# Recognition of a RidA family protein by a minibinder

The surface covered by this binder belongs to a RidA family protein from Actinomycetes. An exposed strand edge runs between acidic loops, and beside it lie helices bearing arginines and nonpolar side chains. The partner is a 63-residue minibinder. All structures and outcomes described here are computed predictions, and none comes from experiment.

Target sequence: MARITKVTNAPAPSGRYSHAIVANGLIFCAGQGSKDPDTWVEAGLDLDEDGTIVGYDIRVQARGCFRNLSSVLASAGAGLDDVVEVNVYLVDMNDFAAMNEVFAEVFPDVQPVRTTIGVAGLPGRNFIEIRAVAVAPKPGEEQR

Starting binder sequence: VEYDIDVTLRKEEGIGWWATVRATSPEEKPRVIVPFIWDPKGRLTEDEVRAEAVAIARRMLAR

Predicted starting complex, target first:
């Protein structure tokens, strides 16, 4: 079992949890919002000068989530093509079709199993969060 | 309302681009829009990314 806690190009955990755990040939990834790990601002927000949310673009937020997931997977020697399961959490189910377009963009060849549910809220200024499980590379194999 | 647009880009090789779009107007408070543009295969030029970031921002500003 390997614990991954030091992914500098993904948002640092906001509590006592790991970016990912590698166990039994699988990579269990923590949930990812759309936060830029450098600026700490969620992707796809439209903010006024006071920092109040005026609006958001769910496609941009979804791409940010998968960007953060990709960084965590890379730290375990894997990529998005190794993903076998995705859980998608939406604050507003009216965003499903737009999220689904991004999902097809990210996984054009690999078709992971998926669950999508509506939630009452998410941490930070996120309207989508994703959680994934991927296949870990075998010893002596590396992602390209 | 017509906004003046300023865009700052930050490339992440093999992943895509972060953009910060600052929209200003003499008539309205400034707005900040934060696109992320997915480009893992590196197909987009900086000019194309800037144009996409502006397009995202203008759609959000029109709401």
């Amino acid at each position: 079992m390997a614990r991954i806690t030091k992914v500098t190009n993904a948002p640092a955990p906001s509590g006592r949890y790991s970016h990912a755990i590698v166990a039994n040939g699988l990579i269990f990834c923590a949930g990812q919002g759309s936060k830029d790990p450098d600026t700490w601002v969620e992707a796809g927000l439209d903010l006024d000068e006071d920092g109040t949310i005026v609006g958001y673009d769910i496609r941009v937020q979804a791409r940010g989530c998968f960007r953060n997931l990709s960084s965590v997977l890379a730290s375990a020697g894997a990529g998005l093509d190794d993903v076998v399961e995705v859980n998608v959490y939406l604050v507003d189910m009216n965003d499903f079709a737009a999220m689904n377009e991004v999902f097809a963009e990210v996984f054009p060849d690999v078709q992971p199993v998926r669950t999508t549910i509506g939630v009452a809220g998410l941490p930070g200024r996120n309207f989508i969060e994703i959680r994934a499980v991927a296949v870990a590379p075998k010893p002596g194999e590396e992602q390209r | 309302v017509e906004y003046d647009i300023d865009v700052t880009l930050r490339k992440e090789e093999g992943i895509g681009w972060w953009a910060t779009v600052r929209a200003t107007s003499p008539e309205e408070k400034p707005r900040v829009i934060v696109p992320f543009i997915w480009d893992p295969k590196g197909r987009l030029t900086e000019d194309e990314v800037r144009a996409e970031a502006v397009a995202i921002a203008r759609r959000m500003l029109a709401r």

The binder's third strand pairs with the target backbone between Gly44 and Glu49, while binder Trp38 rests against the helices. Each trial makes one or more script-chosen swaps in the parent sequence, meaning the best design so far, and is compared with it.

## Trial 1: p.Leu61Phe

With p.Leu61Phe in the binder's helix, predicted binding is reduced. Leucine only grazes target Asp46, and the phenylalanine variant cannot be placed reliably. The ring may be too bulky, but the contacts do not establish a cause. Leu61 stays.

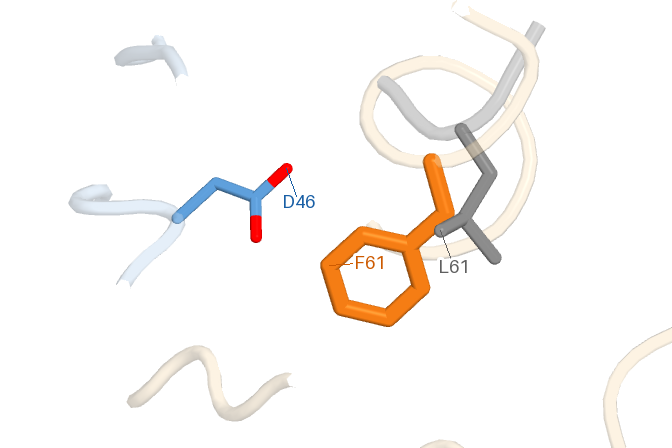
The p.Leu61Phe swap beside target Asp46, with the old side chain gray, the new one orange and target residues blue. Here and below, any dashes link polar atoms that lie close in one sampled model; the text counts only contacts that most of the models share.

## Trial 2: p.Val34Ser

The third-strand swap p.Val34Ser greatly improves predicted binding. Valine lies against target Val41 and pairs through its backbone with Gly44 and Leu45. Serine keeps that pairing, and its hydroxyl adds hydrogen bonds to the target backbone at Glu42, Gly44 and Leu45. Binder Met60 also gains contact with Leu45. A small polar group probably suits this exposed backbone better than a branched hydrocarbon. Ser34 enters the parent sequence.

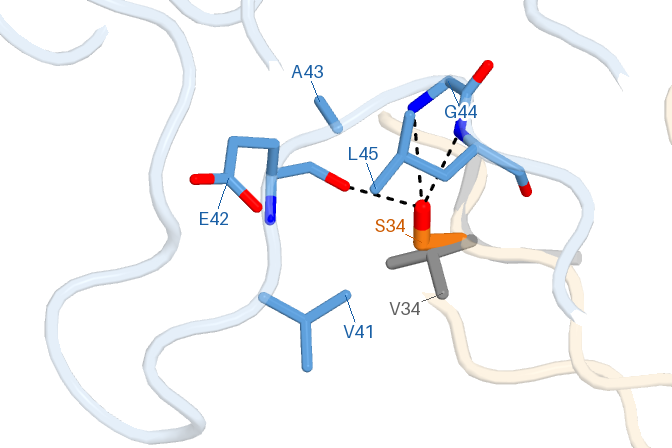
The p.Val34Ser swap with target residues Val41 through Leu45.

## Trial 3: p.Val32Thr, p.Ile33Met and p.Ile56Leu

Together, p.Val32Thr, p.Ile33Met and p.Ile56Leu leave predicted binding essentially unchanged. On the strand, Thr32 preserves the backbone bond to target Leu47, and Met33 meets Asp46 as isoleucine does. On the helix, Leu56 retains target Val60 and also reaches Asp57. Binder Ser34 picks up target Ala43, while Met60 loses Leu45. None of these swaps is kept.

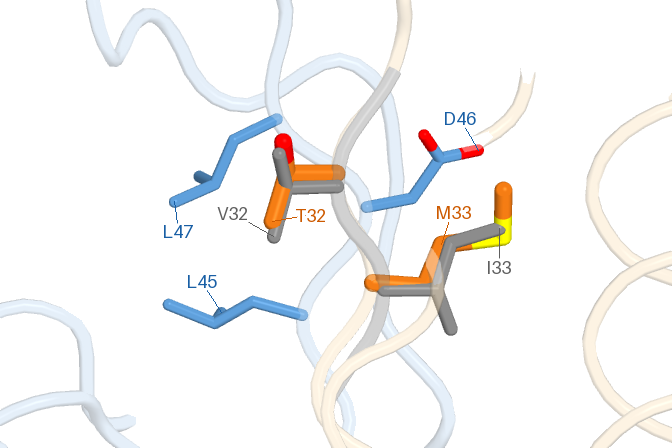
The p.Val32Thr and p.Ile33Met swaps with target Leu45, Asp46 and Leu47.

## Trial 4: p.Pro30Val, p.Val32Thr and p.Phe36Leu

The third-strand combination of p.Pro30Val, p.Val32Thr and p.Phe36Leu ranks about level with the parent sequence. Pairing with target Leu47 and Glu49 persists, and the Val30 backbone adds a hydrogen bond to Glu49. Leu36 touches target Arg63 but lacks phenylalanine's contact with Arg67. Elsewhere, binder Lys29 gains a salt bridge to Asp50, and target Ala43 meets Ser34 instead of Trp18. Gains and losses may cancel, and the set is not adopted.

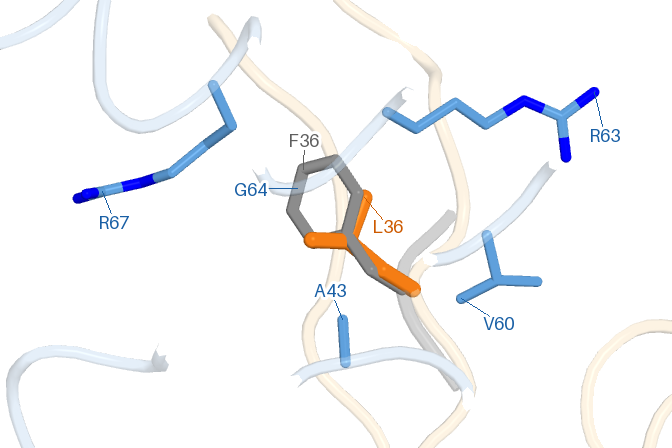
The p.Phe36Leu swap with target Ala43, Val60, Arg63, Gly64 and Arg67.

## Trial 5: p.Met60Phe

After p.Met60Phe, predicted affinity decreases sharply. Methionine extends from the binder's helix to lie among target Leu45, Asp46, Tyr56 and Asp57. No dependable complex emerges with phenylalanine, so perhaps a rigid ring cannot fit where the flexible chain does. Met60 remains.

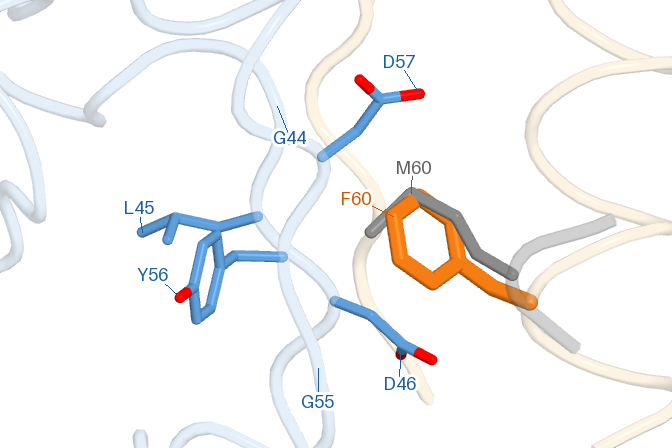
The p.Met60Phe swap among target Gly44 to Asp46 and Gly55 to Asp57.

## Trial 6: p.Ile33Tyr

The p.Ile33Tyr variant is predicted to bind much more weakly. Isoleucine sits midway along the pairing strand, against target Asp46, whereas tyrosine leaves the binder's placement uncertain. A large aromatic group may keep the strands from closing together. The swap is dropped.

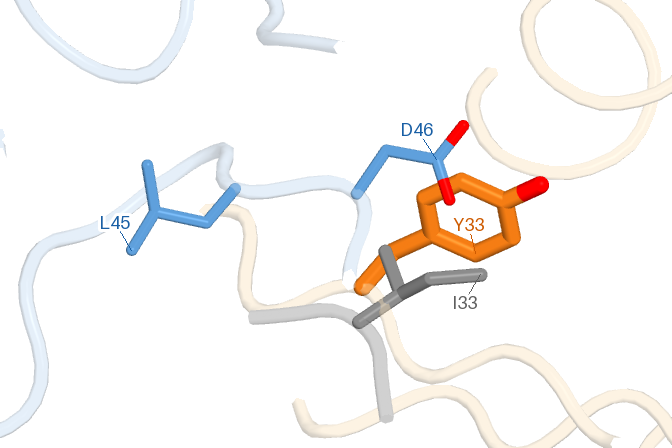
The p.Ile33Tyr swap beside target Leu45 and Asp46.

## Trial 7: p.Pro30Tyr

Early in the same strand, p.Pro30Tyr is expected to hurt binding. Both proline and tyrosine lie against target Glu49 and share a backbone hydrogen bond with it, so the contacts do not explain the loss. The parent sequence stands.

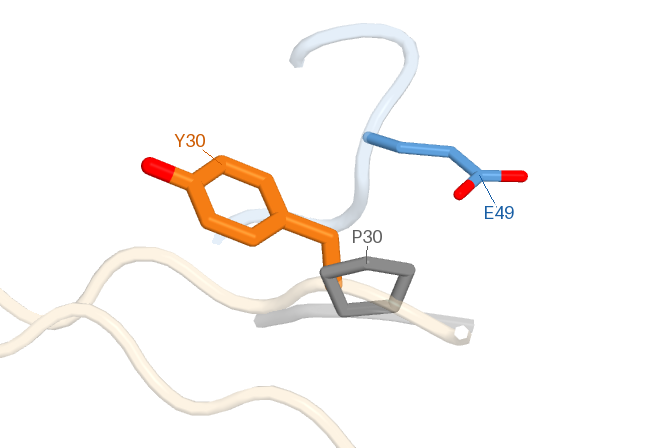
The p.Pro30Tyr swap beside target Glu49.

## Trial 8: p.Lys29Glu

Reversing a charge with p.Lys29Glu leaves predicted affinity about the same. Lysine, at the start of the pairing strand, rests against target Glu49, and glutamate brings a like charge close to that residue. Water may screen the repulsion at this margin of the interface. Lys29 is retained.

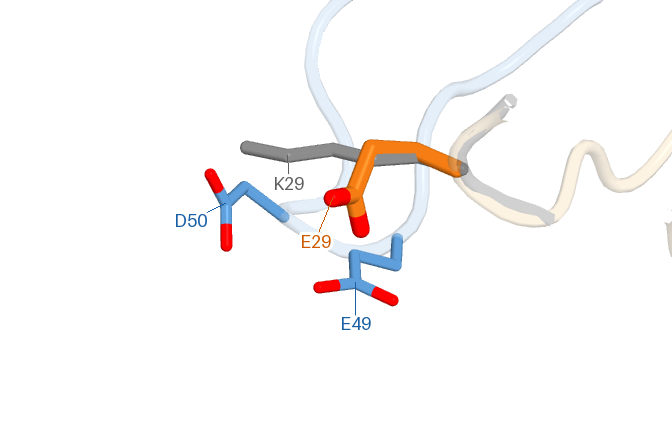
The p.Lys29Glu swap with target Glu49 and Asp50.

## Trial 9: p.Pro30Val, p.Ile33Met and p.Pro35Leu

When p.Pro30Val, p.Ile33Met and p.Pro35Leu are combined, predicted affinity increases. The Val30 backbone adds a hydrogen bond to target Glu49, Met33 maintains contact with Asp46, and Leu35 settles against Val60, which proline hardly reaches. Binder Ser34 meanwhile loses its side-chain bonds to Glu42 and Gly44 and its pairing with Leu45.

Replacing proline frees a backbone amide and generally favors a regular strand. Only the Leu35 swap is absent from the earlier neutral combinations, but no variant isolates it. All three join the parent sequence.

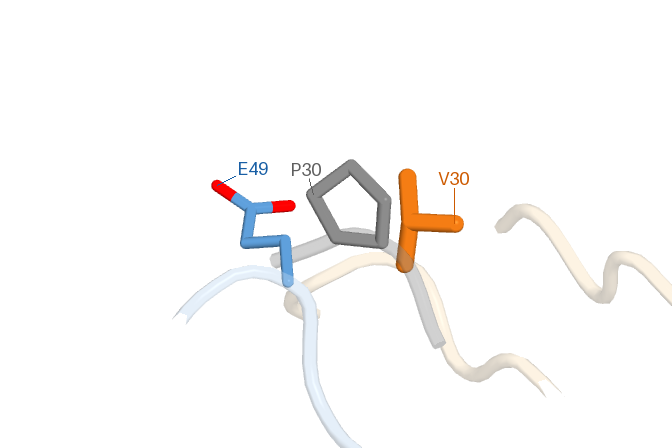
The p.Pro30Val swap beside target Glu49.

## Trial 10: p.Arg10Lys, p.Glu12Arg and p.Leu35Lys

A variant carrying p.Arg10Lys, p.Glu12Arg and p.Leu35Lys ranks far lower. In the parent sequence, the first strand makes salt bridges from Arg10 to target Asp36 and Asp38, and from Glu12 to target Arg67, while Leu35 covers Val60. The variant has no trustworthy bound arrangement. Arg12 may repel Arg67, Lys10 may bridge the aspartates less well, and Lys35 may put charge on a nonpolar patch. These effects cannot be separated, and all three swaps are discarded.

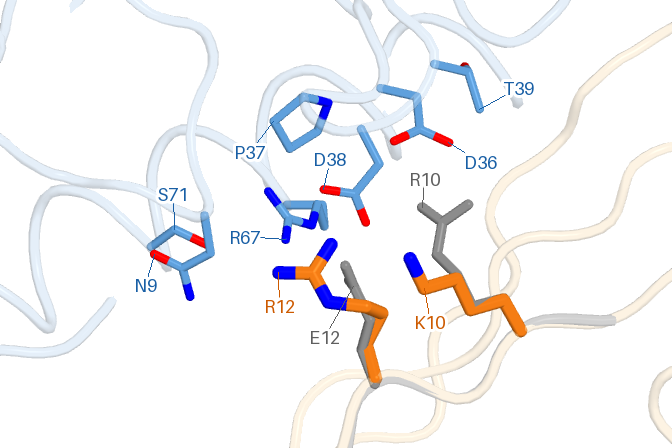
The p.Arg10Lys and p.Glu12Arg swaps, laid onto the parent sequence's pose, near target Asp36, Asp38 and Arg67.

## Trial 11: p.Leu61Arg

With p.Leu61Arg in the helix, predicted binding is greatly reduced. Arginine, like leucine, only brushes target Asp46 and forms no salt bridge. Farther away, binder Trp18 trades target Ala43 for Pro37, Leu35 loses Val60, and Trp38 loses Phe66. This suggests an indirect effect on how the binder sits. Leucine is kept.

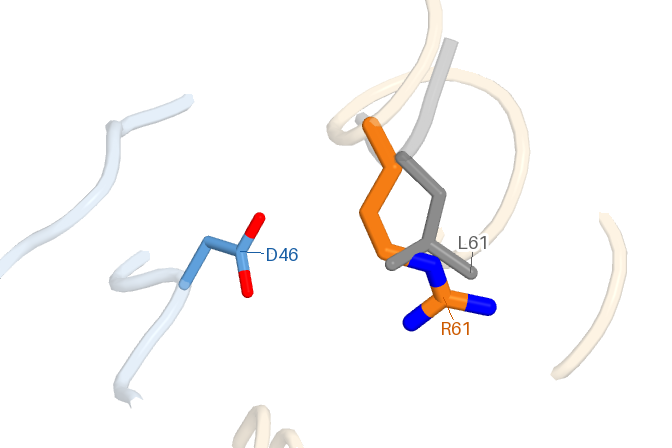
The p.Leu61Arg swap beside target Asp46.

## Trial 12: p.Met60Arg

The neighboring swap, p.Met60Arg, is expected to hurt binding severely. Methionine here contacts target Gly44, Asp46, Tyr56 and Asp57. Arginine instead forms a salt bridge to Asp57 and a hydrogen bond to the Tyr56 backbone, while the binder's own Arg63 loses its bond to that backbone. Binder Ser34 regains bonds to Glu42, Gly44 and Leu45. The polar gains apparently cannot replace methionine's close fit, and the swap is rejected.

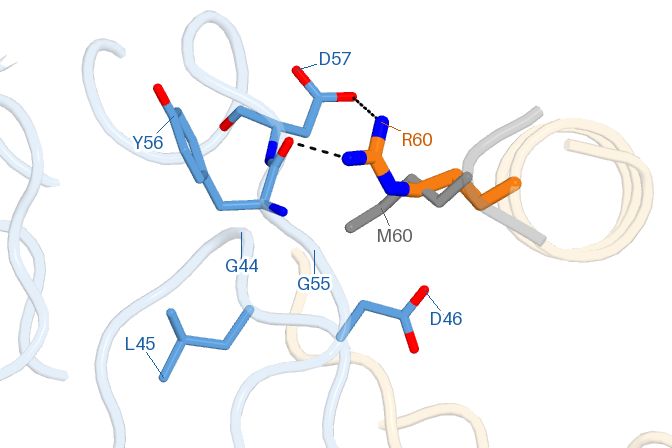
The p.Met60Arg swap among target Gly44 to Asp46 and Gly55 to Asp57.

## Trial 13: p.Phe36Asn

On the third strand, p.Phe36Asn makes no appreciable difference to predicted binding. Asparagine lies against target Arg67 as phenylalanine does, suggesting that the ring is dispensable. The parent sequence is unaltered.

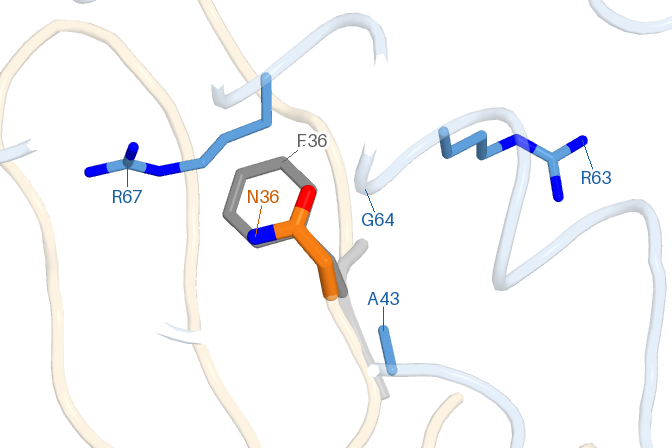
The p.Phe36Asn swap with target Ala43, Arg63, Gly64 and Arg67.

## Trial 14: p.Phe36Trp

Enlarging the ring through p.Phe36Trp leaves predicted affinity roughly unchanged. Tryptophan reaches target Arg63 as well as Arg67, but binder Met60 loses touch with Tyr56. Extra bulk seems to bring no net benefit, and the swap is set aside.

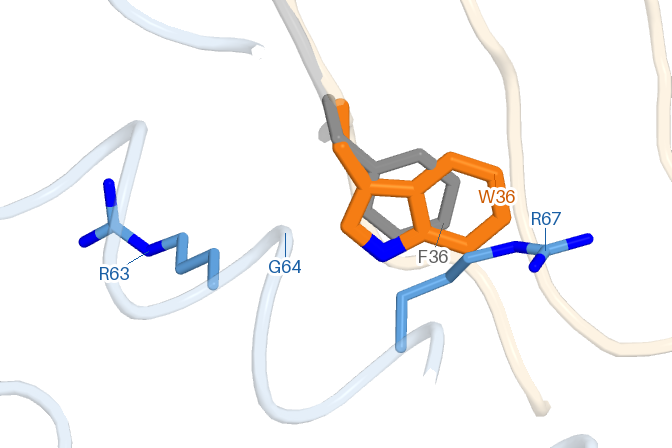
The p.Phe36Trp swap with target Arg63, Gly64 and Arg67.

## Trial 15: p.Val30His

The p.Val30His variant ranks about the same as the parent sequence. Histidine preserves valine's hydrogen bonds to target Glu49, and binder Arg31 gains packing against Asp46. Those bonds use the binder's backbone, which may explain the tolerance, although the tyrosine result shows that it has limits. Val30 stays.

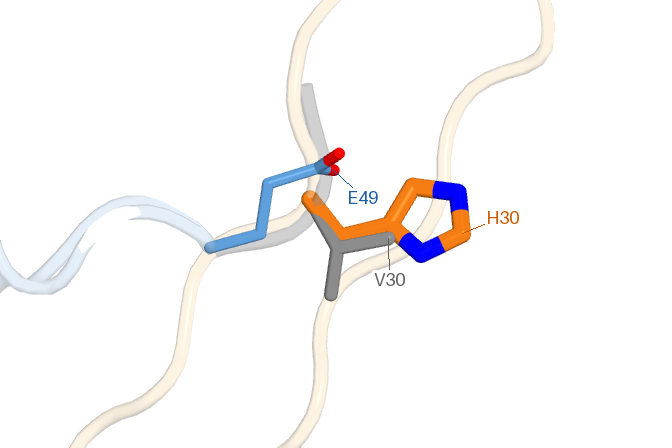
The p.Val30His swap beside target Glu49.

## Trial 16: p.Phe36Leu

With p.Phe36Leu alone, the design is predicted to bind more tightly. Phenylalanine contacts only target Arg67, whereas leucine lies against both Arg63 and Arg67 and hydrogen-bonds through its backbone to Arg63. Binder Trp38 gains target Glu105 and Ile56 gains Val60, while Arg10 loses packing against Asp38.

Leucine may let the strand settle closer to the target helix. The same swap was part of a neutral set in trial 4, so its value may depend on its neighbors. Leu36 is adopted.

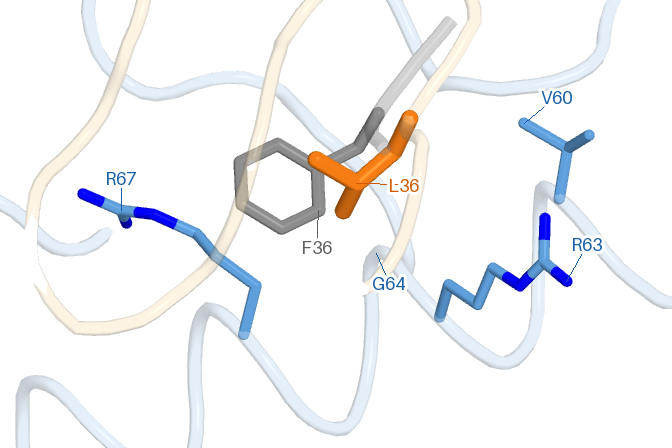
The p.Phe36Leu swap with target Val60, Arg63, Gly64 and Arg67.

## The resulting design

The best design carries p.Pro30Val, p.Ile33Met, p.Val34Ser, p.Pro35Leu and p.Phe36Leu. It ranks far higher than the starting binder, and its interface is predicted with confidence.

Final binder sequence: VEYDIDVTLRKEEGIGWWATVRATSPEEKVRVMSLLIWDPKGRLTEDEVRAEAVAIARRMLAR

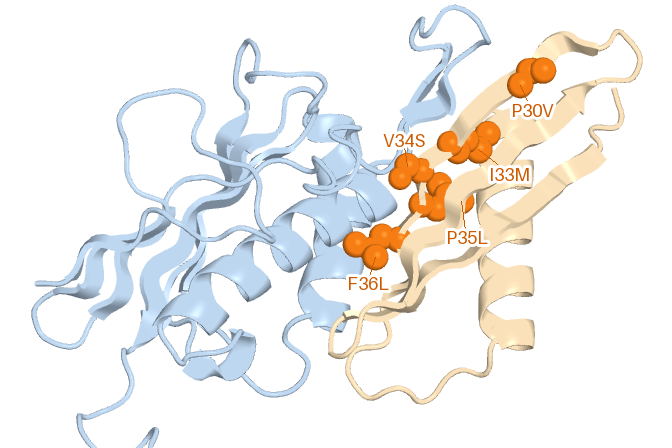
The whole final complex, with the target pale blue, the binder pale orange and side chains that differ from the start as orange spheres.

## What this target wants from a binder

The predictions favor a strand whose backbone, at binder positions 30, 32 and 34, pairs with target Glu49, Leu47 and Gly44. Small, polar serine is strongly preferred to valine at 34, although its hydroxyl bonds do not persist in the final model. Val30, Met33 and Leu35 are favored as a group, and leucine does best among the residues tried at 36, against target Arg63 and Arg67.

Flexible, nonpolar methionine is favored at binder position 60, beside target Asp46, Tyr56 and Asp57. Binder Trp18 and Trp38 supply broad packing, and Arg10, Glu12 and Arg31 meet opposite charges, though none of these five is tested alone.

The predictions disfavor tyrosine at binder positions 30 and 33, phenylalanine or arginine at 60 and 61, and the combination of Lys10, Arg12 and Lys35. Although much of this surface is acidic, they favor backbone pairing and well-fitted side chains over added positive charge.